# Mutational analysis of a minibinder against an exonuclease domain-containing protein

The target was an exonuclease domain-containing protein from the Terrabacteria group.

Target sequence: MEKQTFIALDFKTANYKRTSICSVGMVKIVDNELMESFYTLVNPNDYFSQNNIRVHGIRPKDVFNAPTFDVVFPHMLDFIDGHPVVCHNAAFDMGVLHQSIKALNLKTPDITYFCSVQLARKTLQMPRYGLSHVMKFFNLDFNGHHNALADAKTCAMITYRLLRHYPSLDEVLLIYGESLQDKDY

Starting binder sequence: MRVTIFFEKSQDRFVAKITKDGLSTFEVLNRKELDDYLRRANDPEKLKKEMEENGEKFILELD

Backbone model:
Amino acid sequence: MEKQTFIALDFKTANYKRTSICSVGMVKIVDNELMESFYTLVNPNDYFSQNNIRVHGIRPKDVFNAPTFDVVFPHMLDFIDGHPVVCHNAAFDMGVLHQSIKALNLKTPDITYFCSVQLARKTLQMPRYGLSHVMKFFNLDFNGHHNALADAKTCAMITYRLLRHYPSLDEVLLIYGESLQDKDY
Amino acid sequence: MRVTIFFEKSQDRFVAKITKDGLSTFEVLNRKELDDYLRRANDPEKLKKEMEENGEKFILELD
């Protein structure tokens, strides 16, 4: 049986702009095991809104000496290594990624992604599909509040459980997979 | 533990990518931290210049 690998990704942003990334969290799952993790603060070179600070706790002083996204992005691609990416509400995170790449005047990479909210909605019968609600459905204990790495880990855990309802990751990608390059149009 | 040191042109500073126990993180280096890492290079000032000008990386495998 060929190994099934996916990357869970979460961004935090400093303000309403899709280009204002202030942290990145990723985890790599290989055959249902967390094999690698990636976490960094990012200096967005932009202001921080109080609403965003309240949600994730990252302040201007925390990112003053953090790398900028142009530095972080190539390392994200190396970590992803062509594997499919999942986000909890992928429209947001992939929009953030796409706009941040365009702001750097770079070509959009060939990334296949899917949304764990969408997958949960198609797989489960629940009134709500937010991260905390799906965690409770699977009886998972969530203690990594407001952190991009913790949220990426949580997204990976729920995605792994959702994938059990399908023959393979490849089937999920065939049905629900999207291409980041499609956002160029 | 692997440490990859490179120059960030946009902010005119050195950055370390640190990978330990399967976690990769980034740290902006001050002069002392940079000098501590570059101590193992044959010609630290030449390497530093090459990293700044040409994007050369310096990689350490540490215990």
């Amino acid at each position: 049986m060929e190994k099934q690998t996916f990357i869970a990704l979460d961004f935090k942003t400093a303000n309403y702009k899709r280009t204002s990334i202030c942290s990145v969290g990723m985890v790599k799952i290989v055959d249902n095991e967390l094999m690698e993790s990636f976490y960094t603060l990012v200096n967005p070179n932009d202001y921080f809104s109080q609403n965003n600070i309240r949600v994730h706790g990252i302040r201007p002083k925390d990112v003053f000496n953090a790398p900028t996204f142009d530095v972080v992005f190539p390392h994200m691609l190396d970590f992803i290594d062509g594997h499919p990416v999942v986000c909890h509400n992928a429209a947001f995170d992939m929009g953030v990624l796409h706009q941040s790449i365009k702001a750097l005047n770079l070509k959009t990479p060939d990334i296949t992604y899917f949304c764990s909210v969408q997958l949960a909605r198609k797989t489960l019968q629940m009134p709500r599909y937010g991260l905390s609600h799906v965690m409770k459905f699977f009886n998972l204990d969530f203690n990594g509040h407001h952190n991009a790495l913790a949220d990426a880990k949580t997204c990976a855990m729920i995605t792994y459980r959702l994938l059990r309802h399908y023959p393979s990751l490849d089937e999920v990608l065939l049905i629900y997979g999207e291409s980041l390059q499609d956002k160029d149009y | 533990m692997r440490v990859t040191i490179f120059f960030e042109k946009s902010q005119d500073r050195f950055v370390a990518k640190i990978t330990k126990d399967g976690l990769s993180t980034f740290e902006v280096l001050n002069r002392k931290e940079l000098d501590d890492y570059l101590r193992r290079a044959n010609d630290p000032e030449k390497l530093k210049k090459e990293m700044e000008e040409n994007g050369e990386k310096f990689i350490l495998e540490l215990d």

All structures and binding effects described here were computed by a predictive model, not measured in the laboratory.

(1) The first variant had glutamine in place of Glu8 and isoleucine in place of Leu23. On the binder's first strand, Glu8 had hydrogen-bonded to target Thr68 and touched Val71 near Asp70; on its third, Leu23 had rested against target Ser37 and Phe38. Predicted binding was weaker than for the starting design. No reliable pose emerged to implicate either mutation.

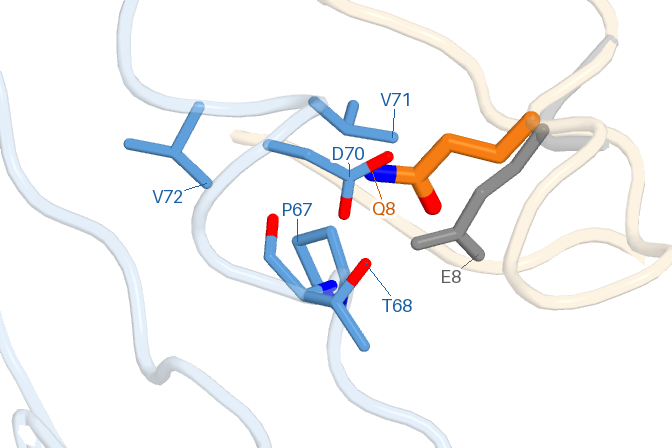
Glutamine (orange) in place of Glu8 (gray), overlaid on the starting pose near target Thr68, Asp70 and Val71 (blue). The close-ups each come from a single predicted structure, whose polar contacts are dashed; the text counts only contacts that most of the models share.

(2) Lysine in place of Thr19, a second-strand residue without steady target contact, accompanied isoleucine in place of Ser24, whose backbone paired with target Ser37 and Tyr39. Predicted binding was greatly improved, and this variant became the incumbent. Lys19 formed a salt bridge with target Glu36, while Ile24 kept the pairing and packed against target Phe38 and Phe79. Either gain could have outweighed the loss of some contacts with target Thr68.

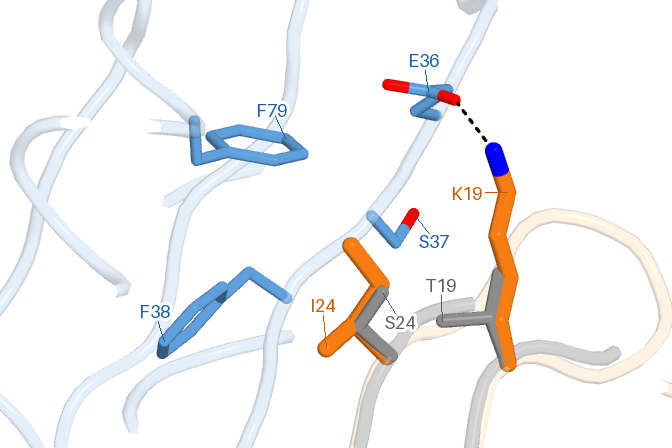
Lysine in place of Thr19 and isoleucine in place of Ser24, with target Glu36, Phe38 and Phe79.

(3) Methionine in place of Phe6 and tyrosine in place of Lys17 altered residues that had touched target Val71 and His75, respectively. Predicted affinity was much lower. Both new side chains lay against His75, but the lysine's hydrogen bond to it and the phenylalanine's Val71 contact were gone, and either may have mattered.

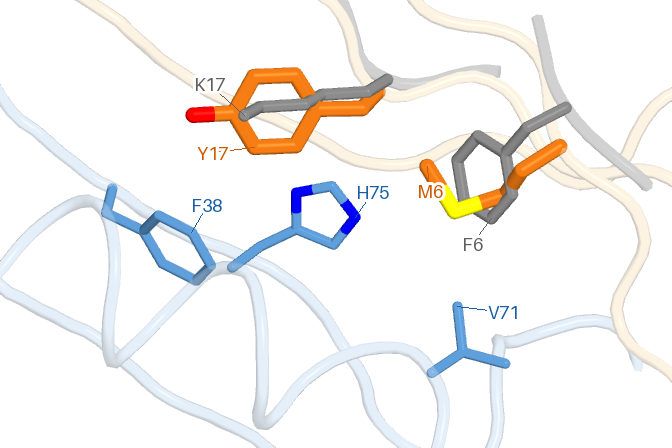
Methionine in place of Phe6 and tyrosine in place of Lys17, with target Val71 and His75.

(4) Tyrosine in place of Arg13, which had grazed the target's Ala66–Thr68 loop, was combined with histidine in place of Lys17, the partner of target His75. The variant was predicted to bind far worse. Its placement was uncertain, leaving the cause unresolved.

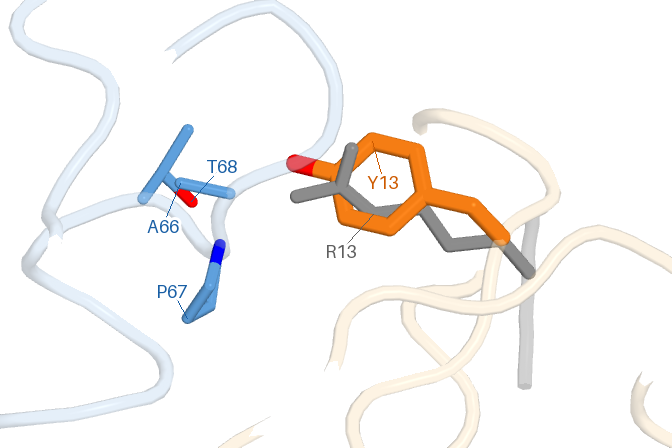
Tyrosine in place of Arg13, overlaid on the incumbent's pose near target Ala66, Pro67 and Thr68.

(5) Tryptophan in place of Val28 enlarged a third-strand residue that had touched target Asn65 and Pro67. Predicted binding was sharply reduced. No dependable pose was obtained, possibly because the indole was too bulky to fit against this loop.

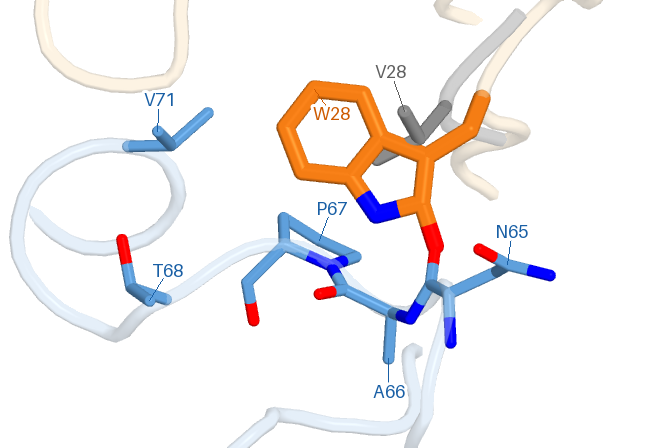
Tryptophan in place of Val28, with target Asn65, Ala66 and Pro67.

(6) Serine was put in place of both Phe26 and Val28, which together had covered target Phe38, Thr40, Asn65, Pro67 and His75. Predicted binding was much weaker. The binder could not be placed reliably, suggesting that small polar side chains could not replace the nonpolar packing.

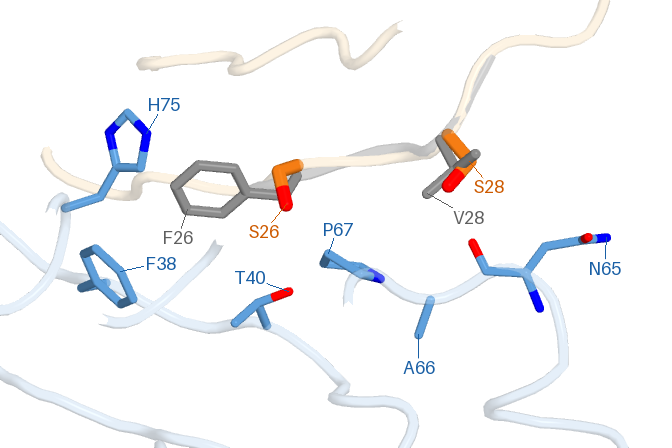
Serine in place of Phe26 and Val28, overlaid on the incumbent's pose near target Phe38, Pro67 and His75.

(7) Threonine in place of Leu23 changed a side chain lying against target Ser37 and Phe38. Predicted affinity was lower. Thr23 kept only the Ser37 contact, so leucine's longer, nonpolar reach probably helped.

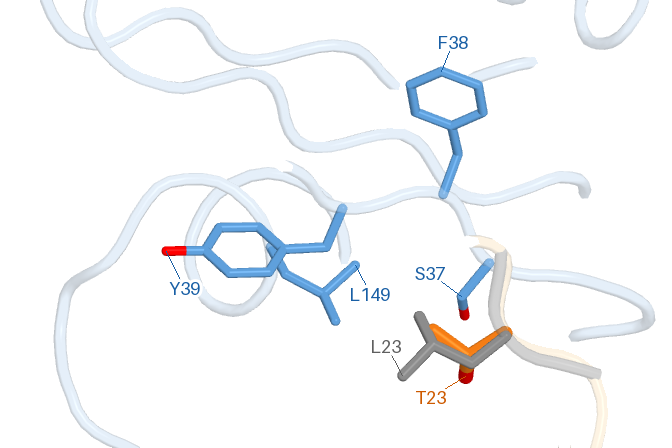
Threonine in place of Leu23, with target Ser37 and Phe38.

(8) Aspartate in place of Glu8, the neighbour of target Thr68, Asp70 and Val71, came with tyrosine in place of Phe14, which had no steady target contact. Predicted binding was improved, and both mutations were carried forward. Asp8 lost the Thr68 hydrogen bond but stayed against Val71 and near Asp70, while Tyr14 made no lasting contact. These contacts did not explain the gain.

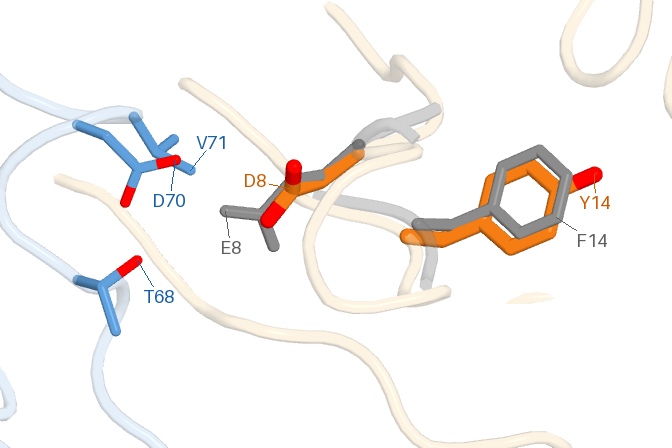
Aspartate in place of Glu8 and tyrosine in place of Phe14, with target Thr68, Asp70 and Val71.

(9) Leucine in place of Val15 lengthened a second-strand side chain that had touched target Val71. The variant was predicted to bind worse. Leu15 met target Pro67 instead, and binder Val28 lost its contact with that proline, which suggested crowding.

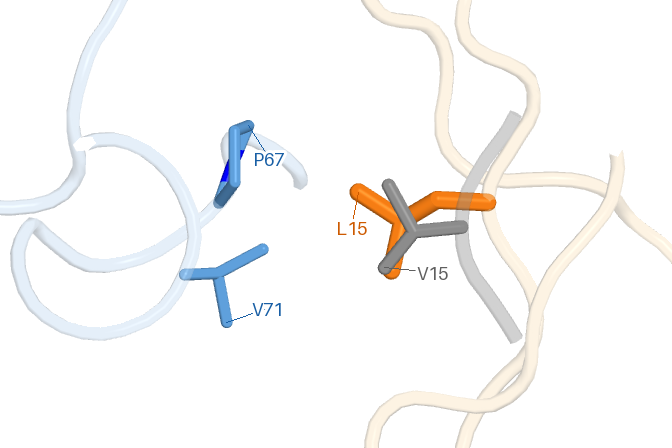
Leucine in place of Val15, with target Pro67 and Val71.

(10) Isoleucine in place of Arg13, which had skimmed the target loop around Pro67, was paired with tyrosine in place of Ile24, which had packed against target Phe38 and Phe79. Predicted binding was greatly reduced. Tyr24 kept those contacts, but Ile13 had no steady partner. Binder Phe26 also lost target Pro67, and a new hydrogen bond from binder Gln11 to target Thr68 apparently did not compensate.

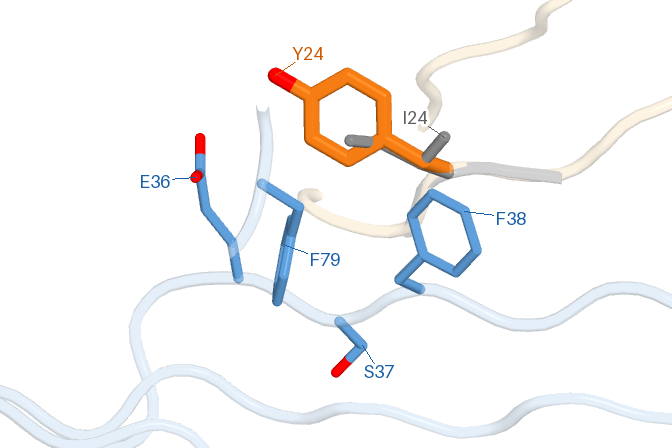
Tyrosine in place of Ile24, with target Phe38 and Phe79.

(11) Valine in place of Gly22 added a side chain to a binder loop whose backbone hydrogen-bonded to target Ser37. Predicted affinity was far lower. The bond persisted and Val22 also touched target Met35, so the contacts offered no explanation. The loop may have needed a backbone conformation accessible mainly to glycine.

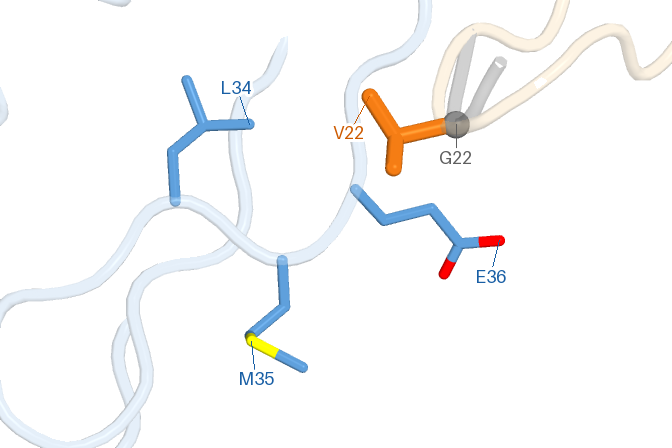
Valine in place of Gly22, with target Leu34, Met35 and Glu36.

(12) This variant had glutamate in place of Asp8, beside target Asp70 and Val71, and leucine in place of Lys17, which had hydrogen-bonded to target His75. Predicted binding was much weaker. Glu8 regained its bond to target Thr68, but Leu17 only packed against His75, and binder Phe6 lost contact with that histidine. A poorer hold on His75 was a plausible cause, though neither mutation was isolated.

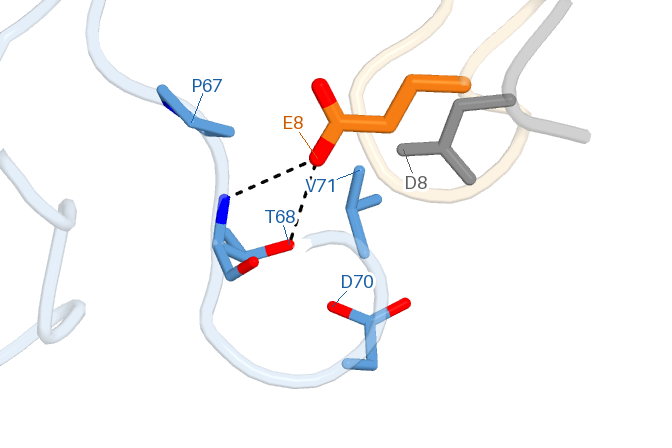
Glutamate in place of Asp8, with target Thr68, Asp70 and Val71.

(13) Leucine in place of Phe26 removed a ring that had touched target Phe38, Thr40, Pro67 and His75. Predicted binding was essentially unchanged, and the incumbent was retained. Leu26 packed against target Val72 and His75 and made a backbone hydrogen bond to Thr40, suggesting that an aliphatic side chain could also serve here.

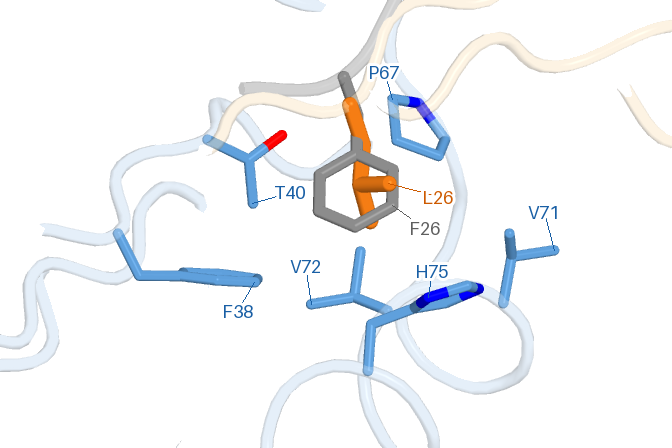
Leucine in place of Phe26, with target Thr40, Val72 and His75.

(14) Tryptophan in place of Ile24 and phenylalanine in place of Val28 enlarged the residues facing target Phe38 and Phe79 and the target's Asn65–Pro67 loop, respectively. The variant was predicted to bind far worse. Both kept their contacts, Trp24 also reached target Glu36 and Asp78, and new hydrogen bonds formed with the loop. However, binder Lys19 lost its salt bridge and binder Ser10 its bond to target Asp70, perhaps because the bulk shifted the binder.

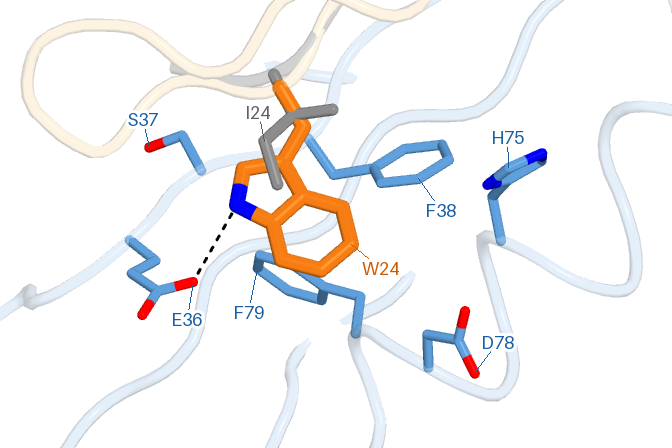
Tryptophan in place of Ile24, with target Glu36, Phe38, Asp78 and Phe79.

(15) Lysine in place of Arg13, which had brushed target Phe64 and Ala66–Thr68, accompanied glycine in place of Glu56, a loop residue without steady target contact. Predicted binding was reduced. Lys13 only grazed target Asn65 and Gly56 gained no partner, leaving the reason unclear.

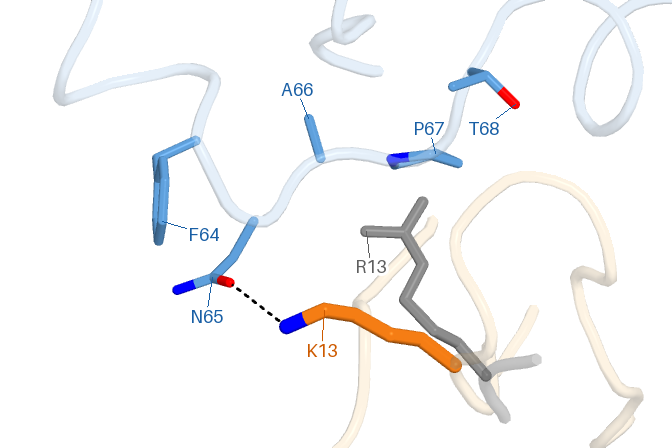
Lysine in place of Arg13, with target Phe64 through Thr68.

(16) Alanine in place of Asp8 removed a carboxylate from a residue that had touched target Val71 near Asp70. Predicted binding was stronger, and this variant became the incumbent. Ala8 kept the Val71 contact, and binder Gln11 gained packing on target Pro67 and hydrogen bonds to the backbone of Ala66 and Thr68, although binder Phe26 lost Pro67. Relief of charge repulsion probably helped. Neutral glutamine had brought no gain in the first variant, perhaps owing to its size or its companion mutation.

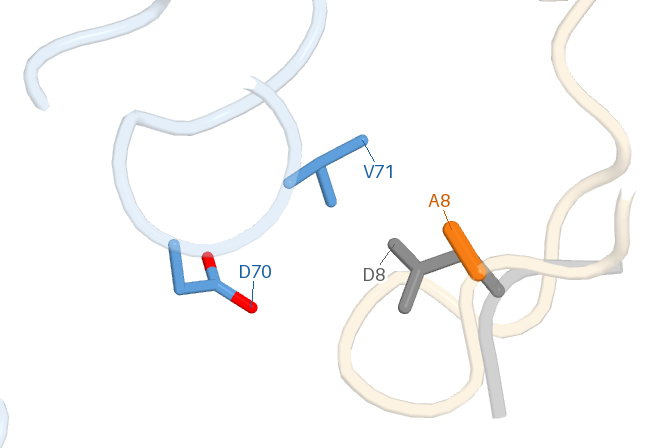
Alanine in place of Asp8, with target Asp70 and Val71.

(17) Glutamine in place of Phe26 put an amide where the ring had met target Phe38, Thr40 and His75. Predicted affinity was much lower. No trustworthy pose resulted; since leucine had been tolerated, polarity was a likelier cause than loss of the ring.

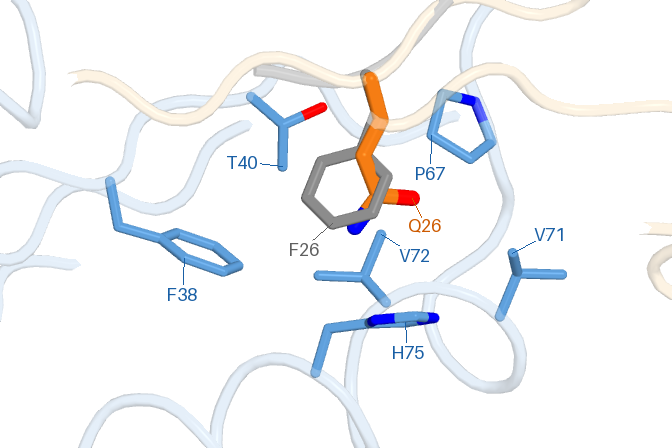
Glutamine in place of Phe26, overlaid on the incumbent's pose near target Phe38, Thr40 and His75.

(18) Tyrosine in place of Ile24, this time alone, changed the side chain against target Phe38 and Phe79. Predicted binding was weaker. Packing partners and backbone pairing were preserved and so gave no explanation, though the larger, more polar ring may have fitted less well.

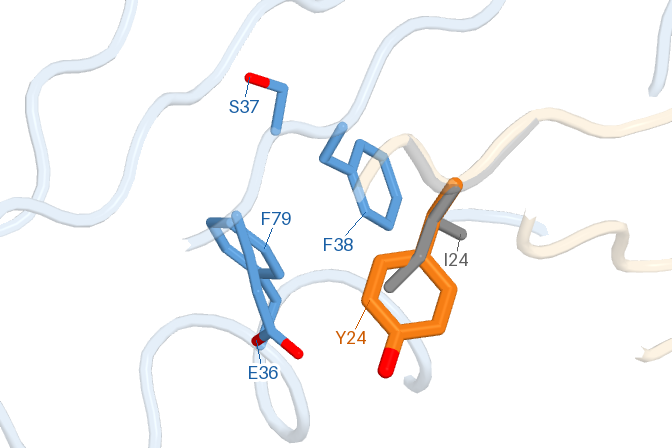
Tyrosine in place of Ile24, with target Ser37, Phe38 and Phe79.

The best design overall was variant 16: MRVTIFFAKSQDRYVAKIKKDGLITFEVLNRKELDDYLRRANDPEKLKKEMEENGEKFILELD

It carried alanine in place of Glu8, tyrosine in place of Phe14, lysine in place of Thr19 and isoleucine in place of Ser24. Its interface was modelled with confidence, and it was predicted to bind far better than the starting design.

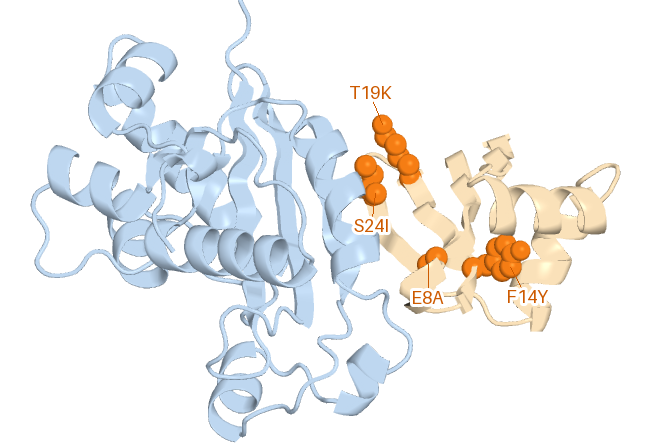
The final complex, with the target pale blue, the binder pale orange and side chains differing from the start as orange spheres.

The predictions favored a binder that paired its backbone with target Ser37 and Tyr39 through positions 22 and 24, with glycine at 22. Along the third strand they favored nonpolar side chains of fitting size: leucine at 23, isoleucine at 24 against target Phe38 and Phe79, phenylalanine or leucine at 26, and valine at 28 against the target's Pro67 loop. Around this core, the preferred binder had Phe6 and Lys17 on target His75, Lys19 opposite target Glu36 and Gln11 on the loop, although none of these was tested alone. Valine was preferred at 15, as was a small, uncharged residue at 8, near target Asp70. The predictions disfavored polar replacements at binder positions 23 and 26 and large aromatic rings at 24 and 28, even in a variant that gained contacts.